Designing a minibinder against a Lysobacter prophage-family protein

How does a small helical protein grip a surface that is partly oily and partly charged? Here, hydrophobic side chains on the target's helices and strands lie beside aspartates, a glutamate and arginines. Covering the former releases water favorably, while burying the latter is costly unless they find partners.

The target is a Lysobacter protein of the ATP-binding sugar transporter from pro-phage family, possibly one domain of it: MTSPFENMDDVLFETLGVVARIERDGGHTVRSLIMVRDGVERLGEFQQVIGRARHVVARNSEWVFRRGDEVTLDGRTQSVETLVRDDGLINEAILHG

The starting binder has 85 residues: MKKKKKKFFSKKEIKEKIVEIFRKVWEGEVSEKEIKKAIKKFRKEFNPKIAIVVYKLASQMKEARKSKDGPDFQSRAIYLLFFVL

A model of the two together, with the target as the first chain:
């Protein structure tokens, strides 16, 4: 059974997502459409910009990110640093590296 | 020689136009033809994929407006769409 929110998510991911390879613990891998935002500002303890990071979003039905997951896009592999949002249907993570 | 002023929309202006389309659909009965017309005006400034998504989302909102899931549907569509803009 699919909620109206899952139907909306599918339209967005299927139209605007990019295929990434996601790997955990060196063995479990998937290829999934994810959303990508580059250049997200990182703030330090004093609210200064200390860097920029890529954020990614996946549908929970395909993958829920966890620290240490490896995400490969366009031949570049980055690791999940932390999960910043999870509403039960989609989850957003910060990549580093 | 007359130079045509090149039309230039910032990311903020594009986002505002999208929000206005969604607001109109959500606050009133809007036909599919009216949705297409509103999107057509800005098609050259959008990525063609984004224009298609805006159209599909507006059509889904028209249907979802008939249900009780209303405000959360609109805010979620804005979040995901604006994530990649």
């Amino acid at each position: 059974m699919t909620s109206p929110f899952e139907n909306m998510d599918d339209v967005l991911f299927e139209t605007l997502g990019v295929v990434a390879r996601i790997e955990r613990d060196g063995g479990h891998t998937v290829r999934s459409l994810i959303m990508v935002r580059d250049g997200v500002e990182r703030l330090g303890e004093f609210q200064q910009v200390i860097g920029r990071a890529r954020h990614v979003v996946a549908r929970n039905s395909e993958w829920v990110f966890r620290r240490g997951d490896e995400v490969t896009l366009d031949g570049r592999t980055q690791s999940v640093e932390t999960l910043v949002r999870d509403d039960g249907l989609i989850n957003e993570a910060i990549l580093h590296g | 020689m007359k130079k045509k002023k090149k039309k230039f929309f910032s990311k903020k202006e594009i986002k505002e136009k999208i929000v206005e389309i969604f607001r109109k659909v959500w606050e009133g009965e809007v036909s599919e033809k009216e949705i297409k017309k509103a999107i057509k005006k800005f098609r050259k400034e959008f990525n063609p994929k984004i224009a298609i998504v805006v159209y599909k989302l507006a059509s889904q909102m028209k249907e979802a407006r008939k249900s009780k899931d209303g405000p959360d549907f609109q805010s979620r569509a804005i979040y995901l769409l604006f994530f990649v803009l």

All structures and effects here come from a structural model, so they are plausible predictions that no experiment has checked. Every change is made in the binder, mostly in helices 3 and 4. Each mutant is built from and compared with the incumbent, the best design so far, initially the starting sequence.

1. Is Arg76→Asp/Phe82→Gln worth making? Arg76 forms salt bridges with the target's Asp9 and Asp87 and rests against Phe5, Met8, Leu89 and Ile90; Phe82 has a backbone hydrogen bond with the target's Arg37. Probably not: predicted binding falls steeply, and no reliable complex emerges. A carboxylate facing two aspartates should be repelled, though Gln82 may share the blame.

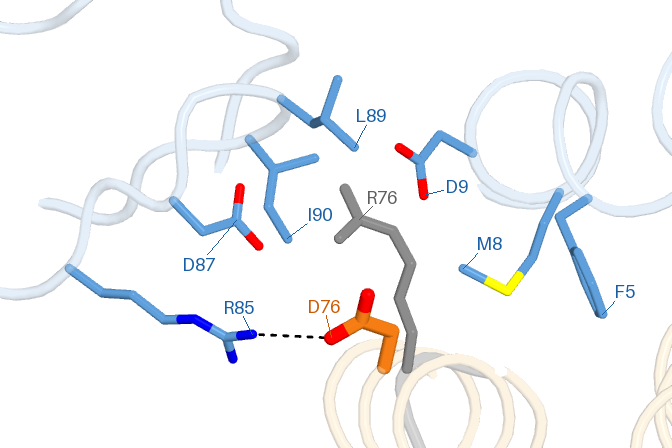
Arg76→Asp near the target's Phe5, Asp9 and Asp87, with the old side chain gray, the new one orange and target residues blue. Throughout, dashed lines are the polar contacts of just the one model drawn; the text counts only contacts that most of the models share.

2. What does Lys49→Tyr/Leu80→Tyr do to binding? Lys49 lies against the target's Thr15 and Leu16, while Leu80 nestles among its Asp9, Leu12, Phe13 and Ile90. The pair is predicted to impair binding severely, leaving the binder's placement uncertain. Tyr80 might bury its hydroxyl without a partner, but we cannot separate the two changes.

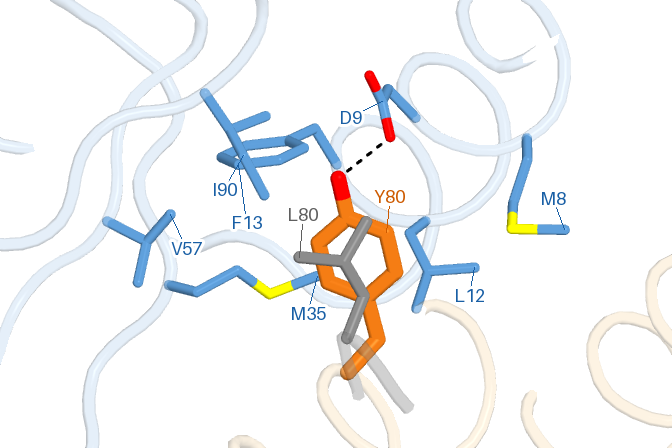
Leu80→Tyr among the target's Asp9, Leu12, Phe13 and Ile90.

3. If the incumbent acquires Lys49→Ala/Val84→Ala, which way does binding move? Both old residues touch the target's Leu16, with Lys49 also reaching Thr15 and Val84 reaching Met35. Downward, the model says. Ala49 only grazes Thr15, Ala84 keeps Leu16 but loses Met35, and the binder's Val53 slips off Leu16. Shorter side chains probably leave this hydrophobic patch less well covered.

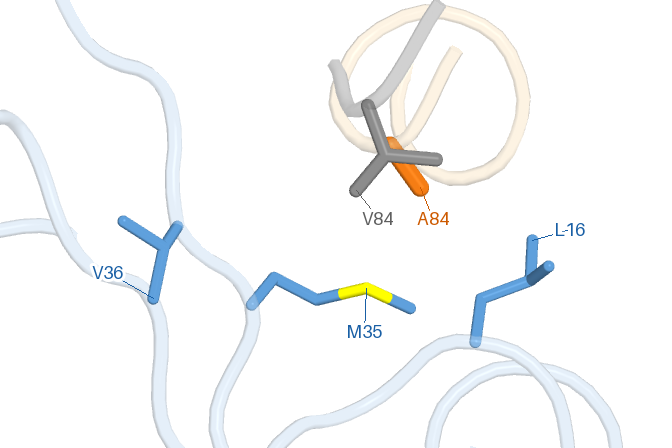
Val84→Ala beside the target's Leu16, Met35 and Val36.

4. After Phe73→Tyr/Arg76→Val, how does the mutant compare with the incumbent? Phe73 covers the target's Pro4, Phe5 and Met8, next to the salt bridges of Arg76. It is predicted to bind far worse, with no dependable docking. Valine has neither the reach nor the charge to engage the target's aspartates, which seems a likelier cause than one added hydroxyl.

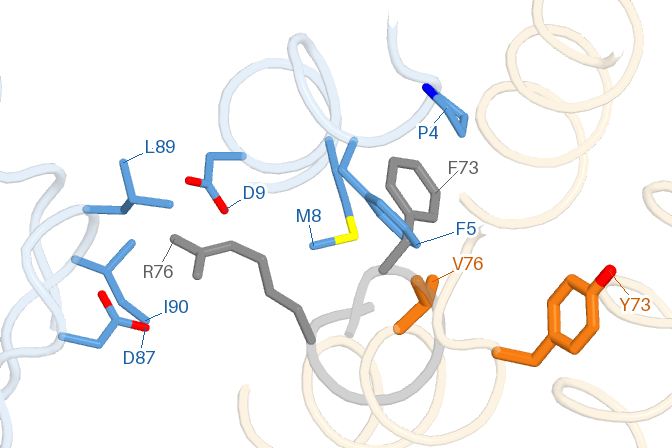
Arg76→Val and Phe73→Tyr near the target's Pro4, Phe5, Met8, Asp9 and Asp87.

5. Would you call Phe73→Val/Tyr79→Trp beneficial, detrimental or neutral? Phe73 sits on the target's Pro4, Phe5 and Met8; Tyr79 leans on its Arg85 and Ile90 and hydrogen-bonds to Glu92. Neutral, by prediction, so the incumbent stays. Val73 keeps the same partners, and Trp79 lies against Arg85 and Glu92 without the hydrogen bond. The binder's Gln60, Met61 and Ala77 close on the target's Met8, while Arg76 leaves Met8 and Leu80 leaves Ile90. Gains and losses may roughly cancel.

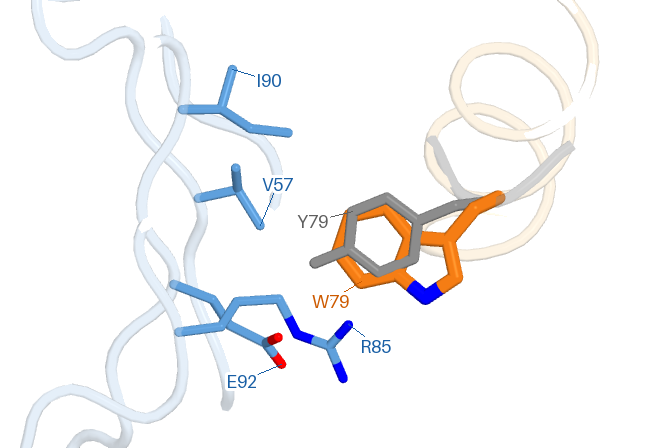
Tyr79→Trp beside the target's Arg85, Ile90 and Glu92.

6. Is there anything to gain from Tyr79→Leu/Phe83→Leu? Tyr79 meets the target's Arg85, Ile90 and Glu92. Phe83 spreads across the target's Met35, Val36, Arg37, His55, Val56, Val57 and Glu92, with a backbone hydrogen bond to Arg37. Probably not: a large loss of binding is predicted, and the model cannot settle on a complex. Leucine is hydrophobic too, but may be unable to replace the broad ring at 83.

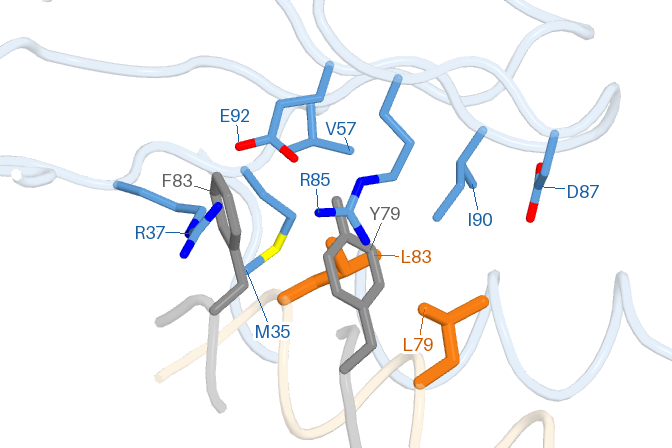
Phe83→Leu and Tyr79→Leu near the target's Met35, Arg37, Val57 and Arg85.

7. What effect does Phe73→Leu/Phe83→Gln have? Phe73 rests on the target's Pro4, Phe5 and Met8, and Phe83 on the strands around its Met35 and Val57. Predicted binding is badly impaired, and no trustworthy arrangement is found. Since position 73 accepted valine in mutant 5, suspicion falls on the polar amide placed against a largely oily surface at 83.

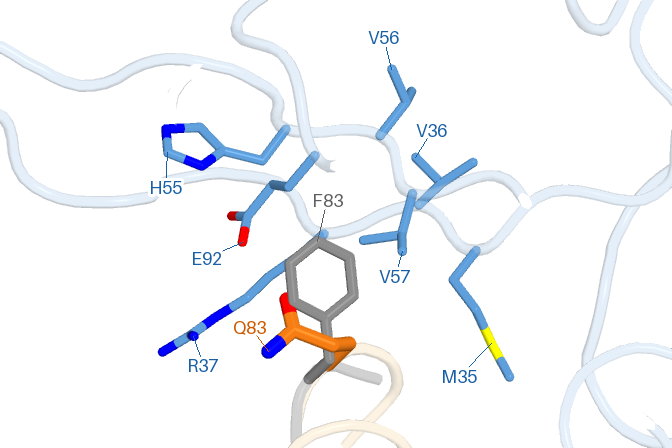
Phe83→Gln facing the target's Met35, Val36, Arg37 and Val57.

8. Suppose we introduce Gln60→His/Ala77→Val: where does binding go? Gln60 only brushes the target's Asn7, Met8 and Val11, and Ala77 skims Met8. Most likely down, according to the model. Both new residues press on Met8, but the binder's Arg76 loses that contact and its Asp72 loses the target's Phe5. The added bulk may nudge helix 4 out of place, so a new contact need not be a net gain.

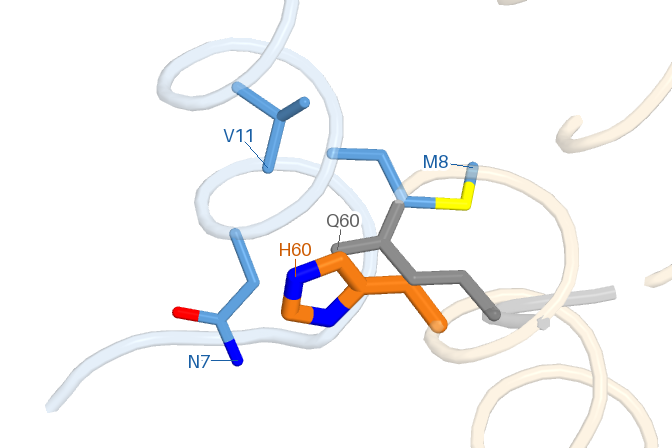
Gln60→His beside the target's Asn7, Met8 and Val11.

9. With Leu57→Phe/Val84→Leu, how does the binder measure up? Its Leu57 touches the target's Met8 and Leu12, and Val84 touches Leu16 and Met35. Its expected binding is much worse than the incumbent's, with no convincing placement. Both changes preserve hydrophobicity while adding volume, so crowding at either site is a reasonable guess.

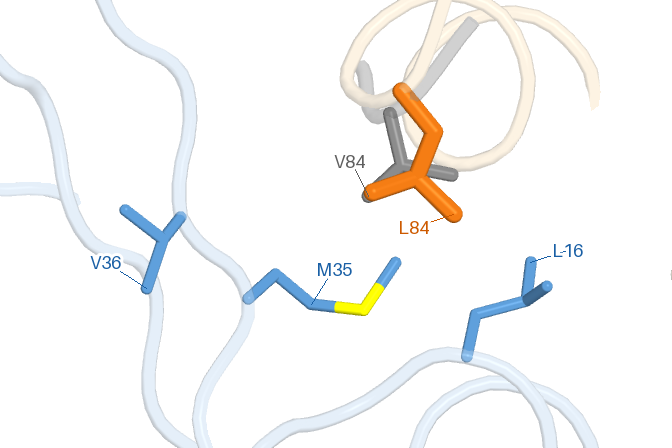
Val84→Leu near the target's Leu16, Met35 and Val36.

10. Does Lys49→Arg/Phe82→Met count as helpful, harmful or neutral? Lys49 rests on the target's Thr15 and Leu16, and Phe82 has the backbone hydrogen bond with its Arg37. Harmful, in the prediction. Arg49 keeps both partners and adds a hydrogen bond to Thr15's backbone. However, Met82 scarcely reaches Arg37, and the binder's Val84 loses the target's Met35. The end of helix 4 seems to loosen, outweighing both the new bond and the removal of a like-charge approach between binder Lys15 and target Arg37.

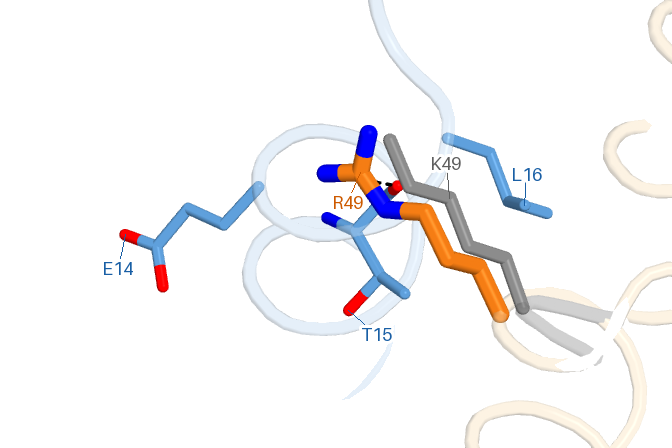
Lys49→Arg beside the target's Glu14, Thr15 and Leu16.

11. Should we make Lys49→Met/Phe83→Asp? Lys49 borders the target's Thr15 and Leu16, while Phe83 covers the strand surface around its Met35, Arg37 and Val57. Probably not, as computed binding drops sharply and the complex becomes uncertain. Although Arg37 offers a positive charge, Asp83 would give up the ring's packing and approach the target's Glu92, which probably matters more.

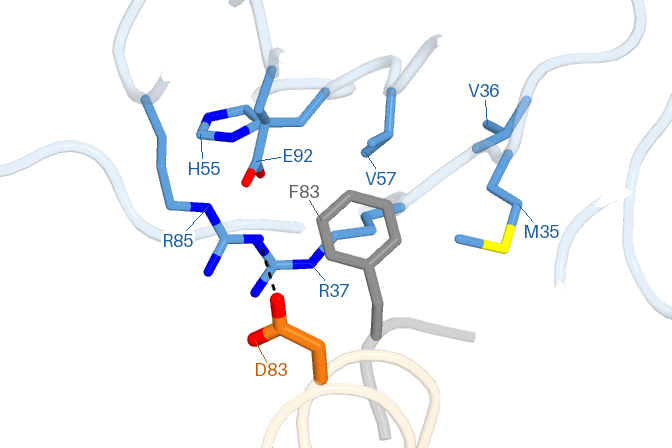
Phe83→Asp near the target's Met35, Arg37, Val57 and Glu92.

12. How does Arg76→Lys/Tyr79→Asp affect binding? Arg76 pairs with the target's Asp9 and Asp87, and Tyr79 hydrogen-bonds to its Glu92. It greatly weakens predicted binding, and the model offers no firm placement. Lysine keeps the charge but lacks the broad guanidinium group that can span two carboxylates. Asp79 also adds negative charge near Glu92, so either change could be responsible.

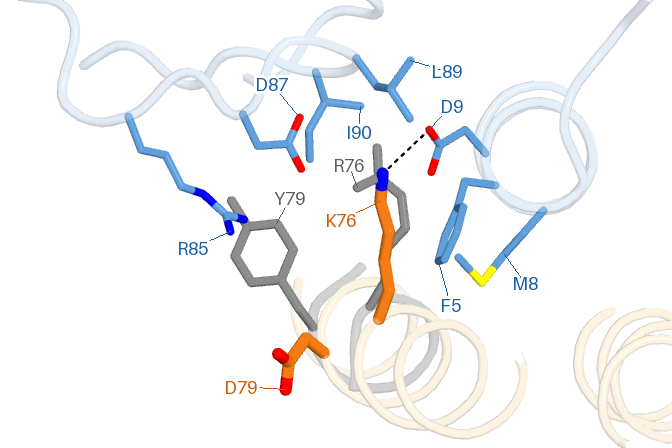
Arg76→Lys and Tyr79→Asp near the target's Asp9, Arg85 and Asp87.

13. Were the incumbent to take on Leu80→Asp/Val84→Phe, which way would binding shift? Leu80 sits among the target's Asp9, Leu12, Phe13 and Ile90, and Val84 against its Leu16 and Met35. Far downward, by prediction, without a credible complex. Asp80 would bury a charge beside Asp9, and Phe84 may be too bulky for its site.

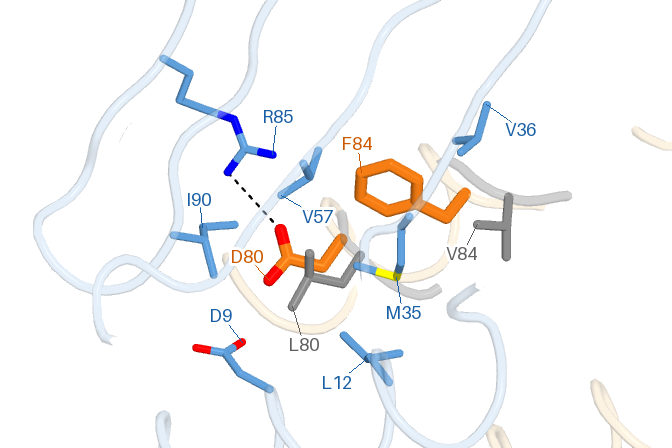
Leu80→Asp and Val84→Phe near the target's Asp9, Leu12, Met35 and Ile90.

14. Following Ala77→Phe/Leu80→Ile, does the binder hold better or worse? Ala77 just reaches the target's Met8, and Leu80 occupies the hollow by its Leu12 and Phe13. Much worse, the model predicts, and it cannot dock the binder with any certainty. A ring at 77 may collide with Met8, while isoleucine, branching close to the backbone, may fit the hollow poorly.

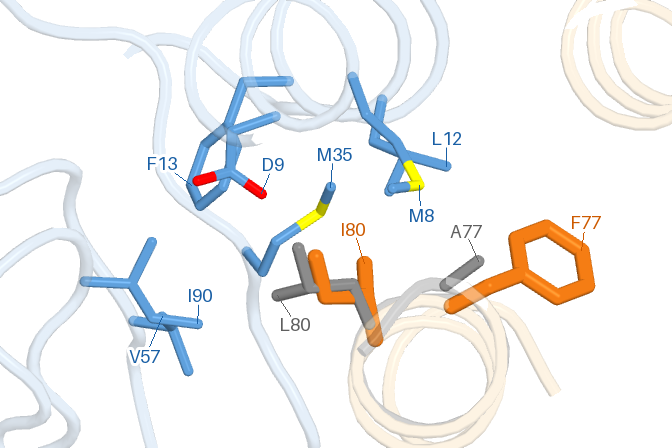
Leu80→Ile and Ala77→Phe near the target's Met8, Leu12, Phe13 and Ile90.

15. Which word suits Leu57→Ile/Arg76→Leu: beneficial, detrimental or neutral? Leu57 contacts the target's Met8 and Leu12, and Arg76 bridges its Asp9 and Asp87. Strongly detrimental to predicted binding, with no secure placement. Leucine can mimic arginine's hydrocarbon stem but leaves the aspartates unpaired. Losing Arg76 again accompanies a collapse, although again a second change is present.

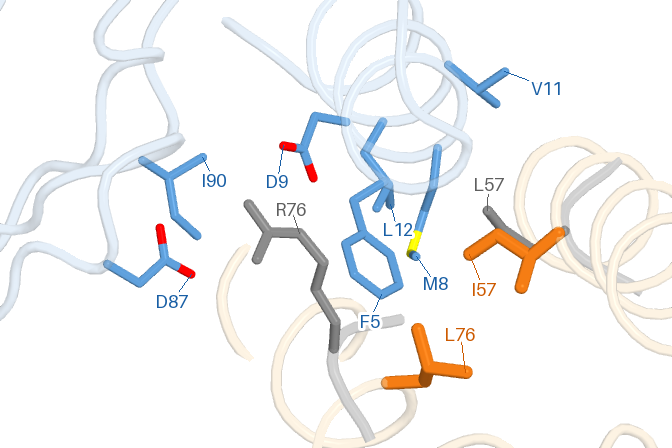
Arg76→Leu and Leu57→Ile, laid onto the earlier design's pose, near the target's Met8, Asp9, Leu12 and Asp87.

16. Is Gln60→Met/Leu80→Trp worth making? Gln60 lightly touches the target's Asn7, Met8 and Val11, while Leu80 meets its Asp9, Leu12, Phe13 and Ile90. Probably, yes: a gain in binding is predicted, and this mutant becomes the incumbent. Met60 settles on Met8 and Val11. Trp80 keeps Leu12, Phe13 and Ile90, extends to Met8, Met35 and Val57, and hydrogen-bonds to Asp9. The binder's Ala77 also gains Met8, while its Arg76, Leu81 and Phe83 lose the target's Leu89, Leu12 and His55, respectively. The indole plausibly fills the hollow while presenting its NH to Asp9, a geometry tyrosine may not match. Met60 may deserve some of the credit.

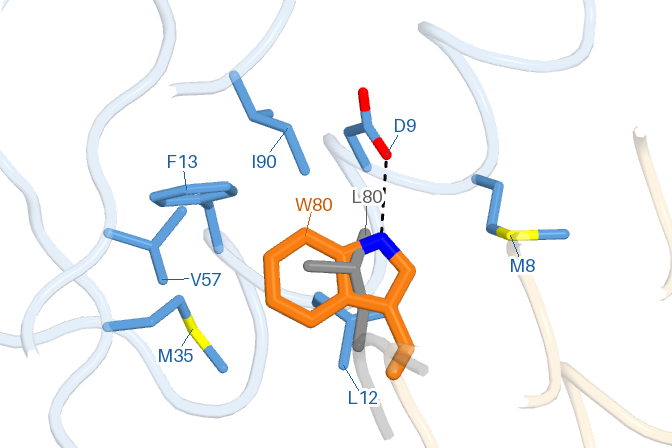
Leu80→Trp among the target's Met8, Asp9, Leu12, Phe13, Met35 and Ile90.

17. What does Tyr79→Met/Leu81→Ile do to binding? Tyr79 lies on the target's Arg85 and Ile90 and hydrogen-bonds to Glu92; Leu81 now has no lasting target contact. It enhances predicted binding, and both changes join Met60 and Trp80 in the incumbent. Met79 keeps only Arg85, and Ile81 stays clear of the target. Elsewhere, the binder's Ile52 gains the target's Thr15, Met60 gains Asn7, and Trp80 packs against Asp9, while Arg76 loses Ile90 and Trp80 loses Val57. The helices may seat themselves better, but these contacts do not clearly explain the gain.

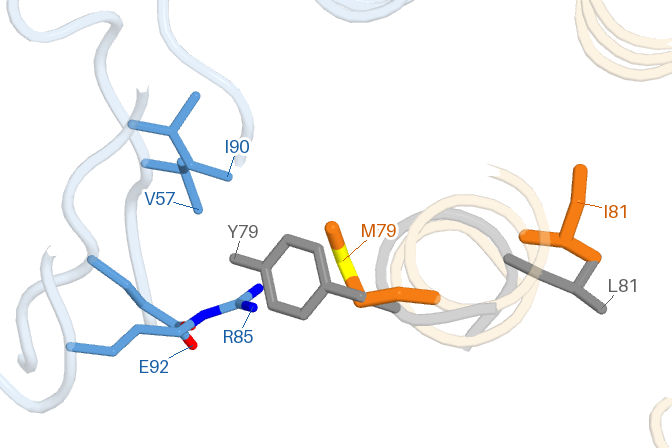
Tyr79→Met and Leu81→Ile, shown with the target's Val57, Arg85, Ile90 and Glu92.

18. If we add Asn47→Ser/Asp72→Glu, which way does binding move? Asn47 is in a loop with no regular target contact, and Asp72 touches the target's Phe5. Probably nowhere: the prediction is about level, so neither change is kept. Ser47 remains away from the target, Glu72 still meets Phe5, and the binder's Lys49 picks up the target's Thr15. These conservative changes seem too peripheral to matter much.

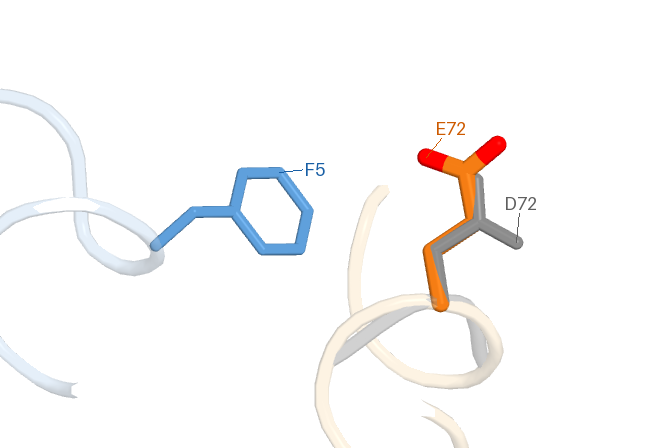
Asp72→Glu beside the target's Phe5.

The best design is therefore mutant 17, carrying Gln60→Met/Tyr79→Met/Leu80→Trp/Leu81→Ile. Its modelled interface is confident, and it is predicted to bind far better than the start.

Its sequence is: MKKKKKKFFSKKEIKEKIVEIFRKVWEGEVSEKEIKKAIKKFRKEFNPKIAIVVYKLASMMKEARKSKDGPDFQSRAIMWIFFVL

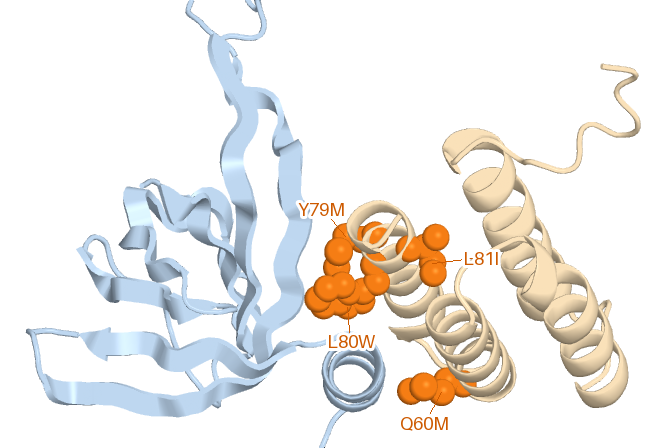
The whole final complex, with the target pale blue, the binder pale orange and side chains that differ from the start as orange spheres.

So what does this target want? Because changes came in pairs, each preference is an inference, but the predictions favor three features on the binder's helix 4. One is arginine at 76, pairing with the target's Asp9 and Asp87. Another is tryptophan at 80, covering the target's Met8, Leu12, Phe13, Met35 and Ile90 while hydrogen-bonding to Asp9. The third is phenylalanine at 83, on the strands by the target's Met35 and Val57, with the backbone at 82 and 83 positioned near Arg37.

Around these, the predictions favor well-fitted hydrophobic packing: binder Val53, Leu57 and Met60 along the target's helical face, Val84 against its Leu16, and a small Ala77 beside its Met8. Lys49 and Phe82 are best left alone on this evidence. There is more latitude at 72, 73 and 79, where the hydrogen bond to the target's Glu92 appears dispensable.

They disfavor replacing Arg76 or Phe83, putting acidic side chains at 76, 79, 80 or 83, and adding bulk at 57, 77 or 84. A larger side chain seems to pay only where the target has room and matching chemistry.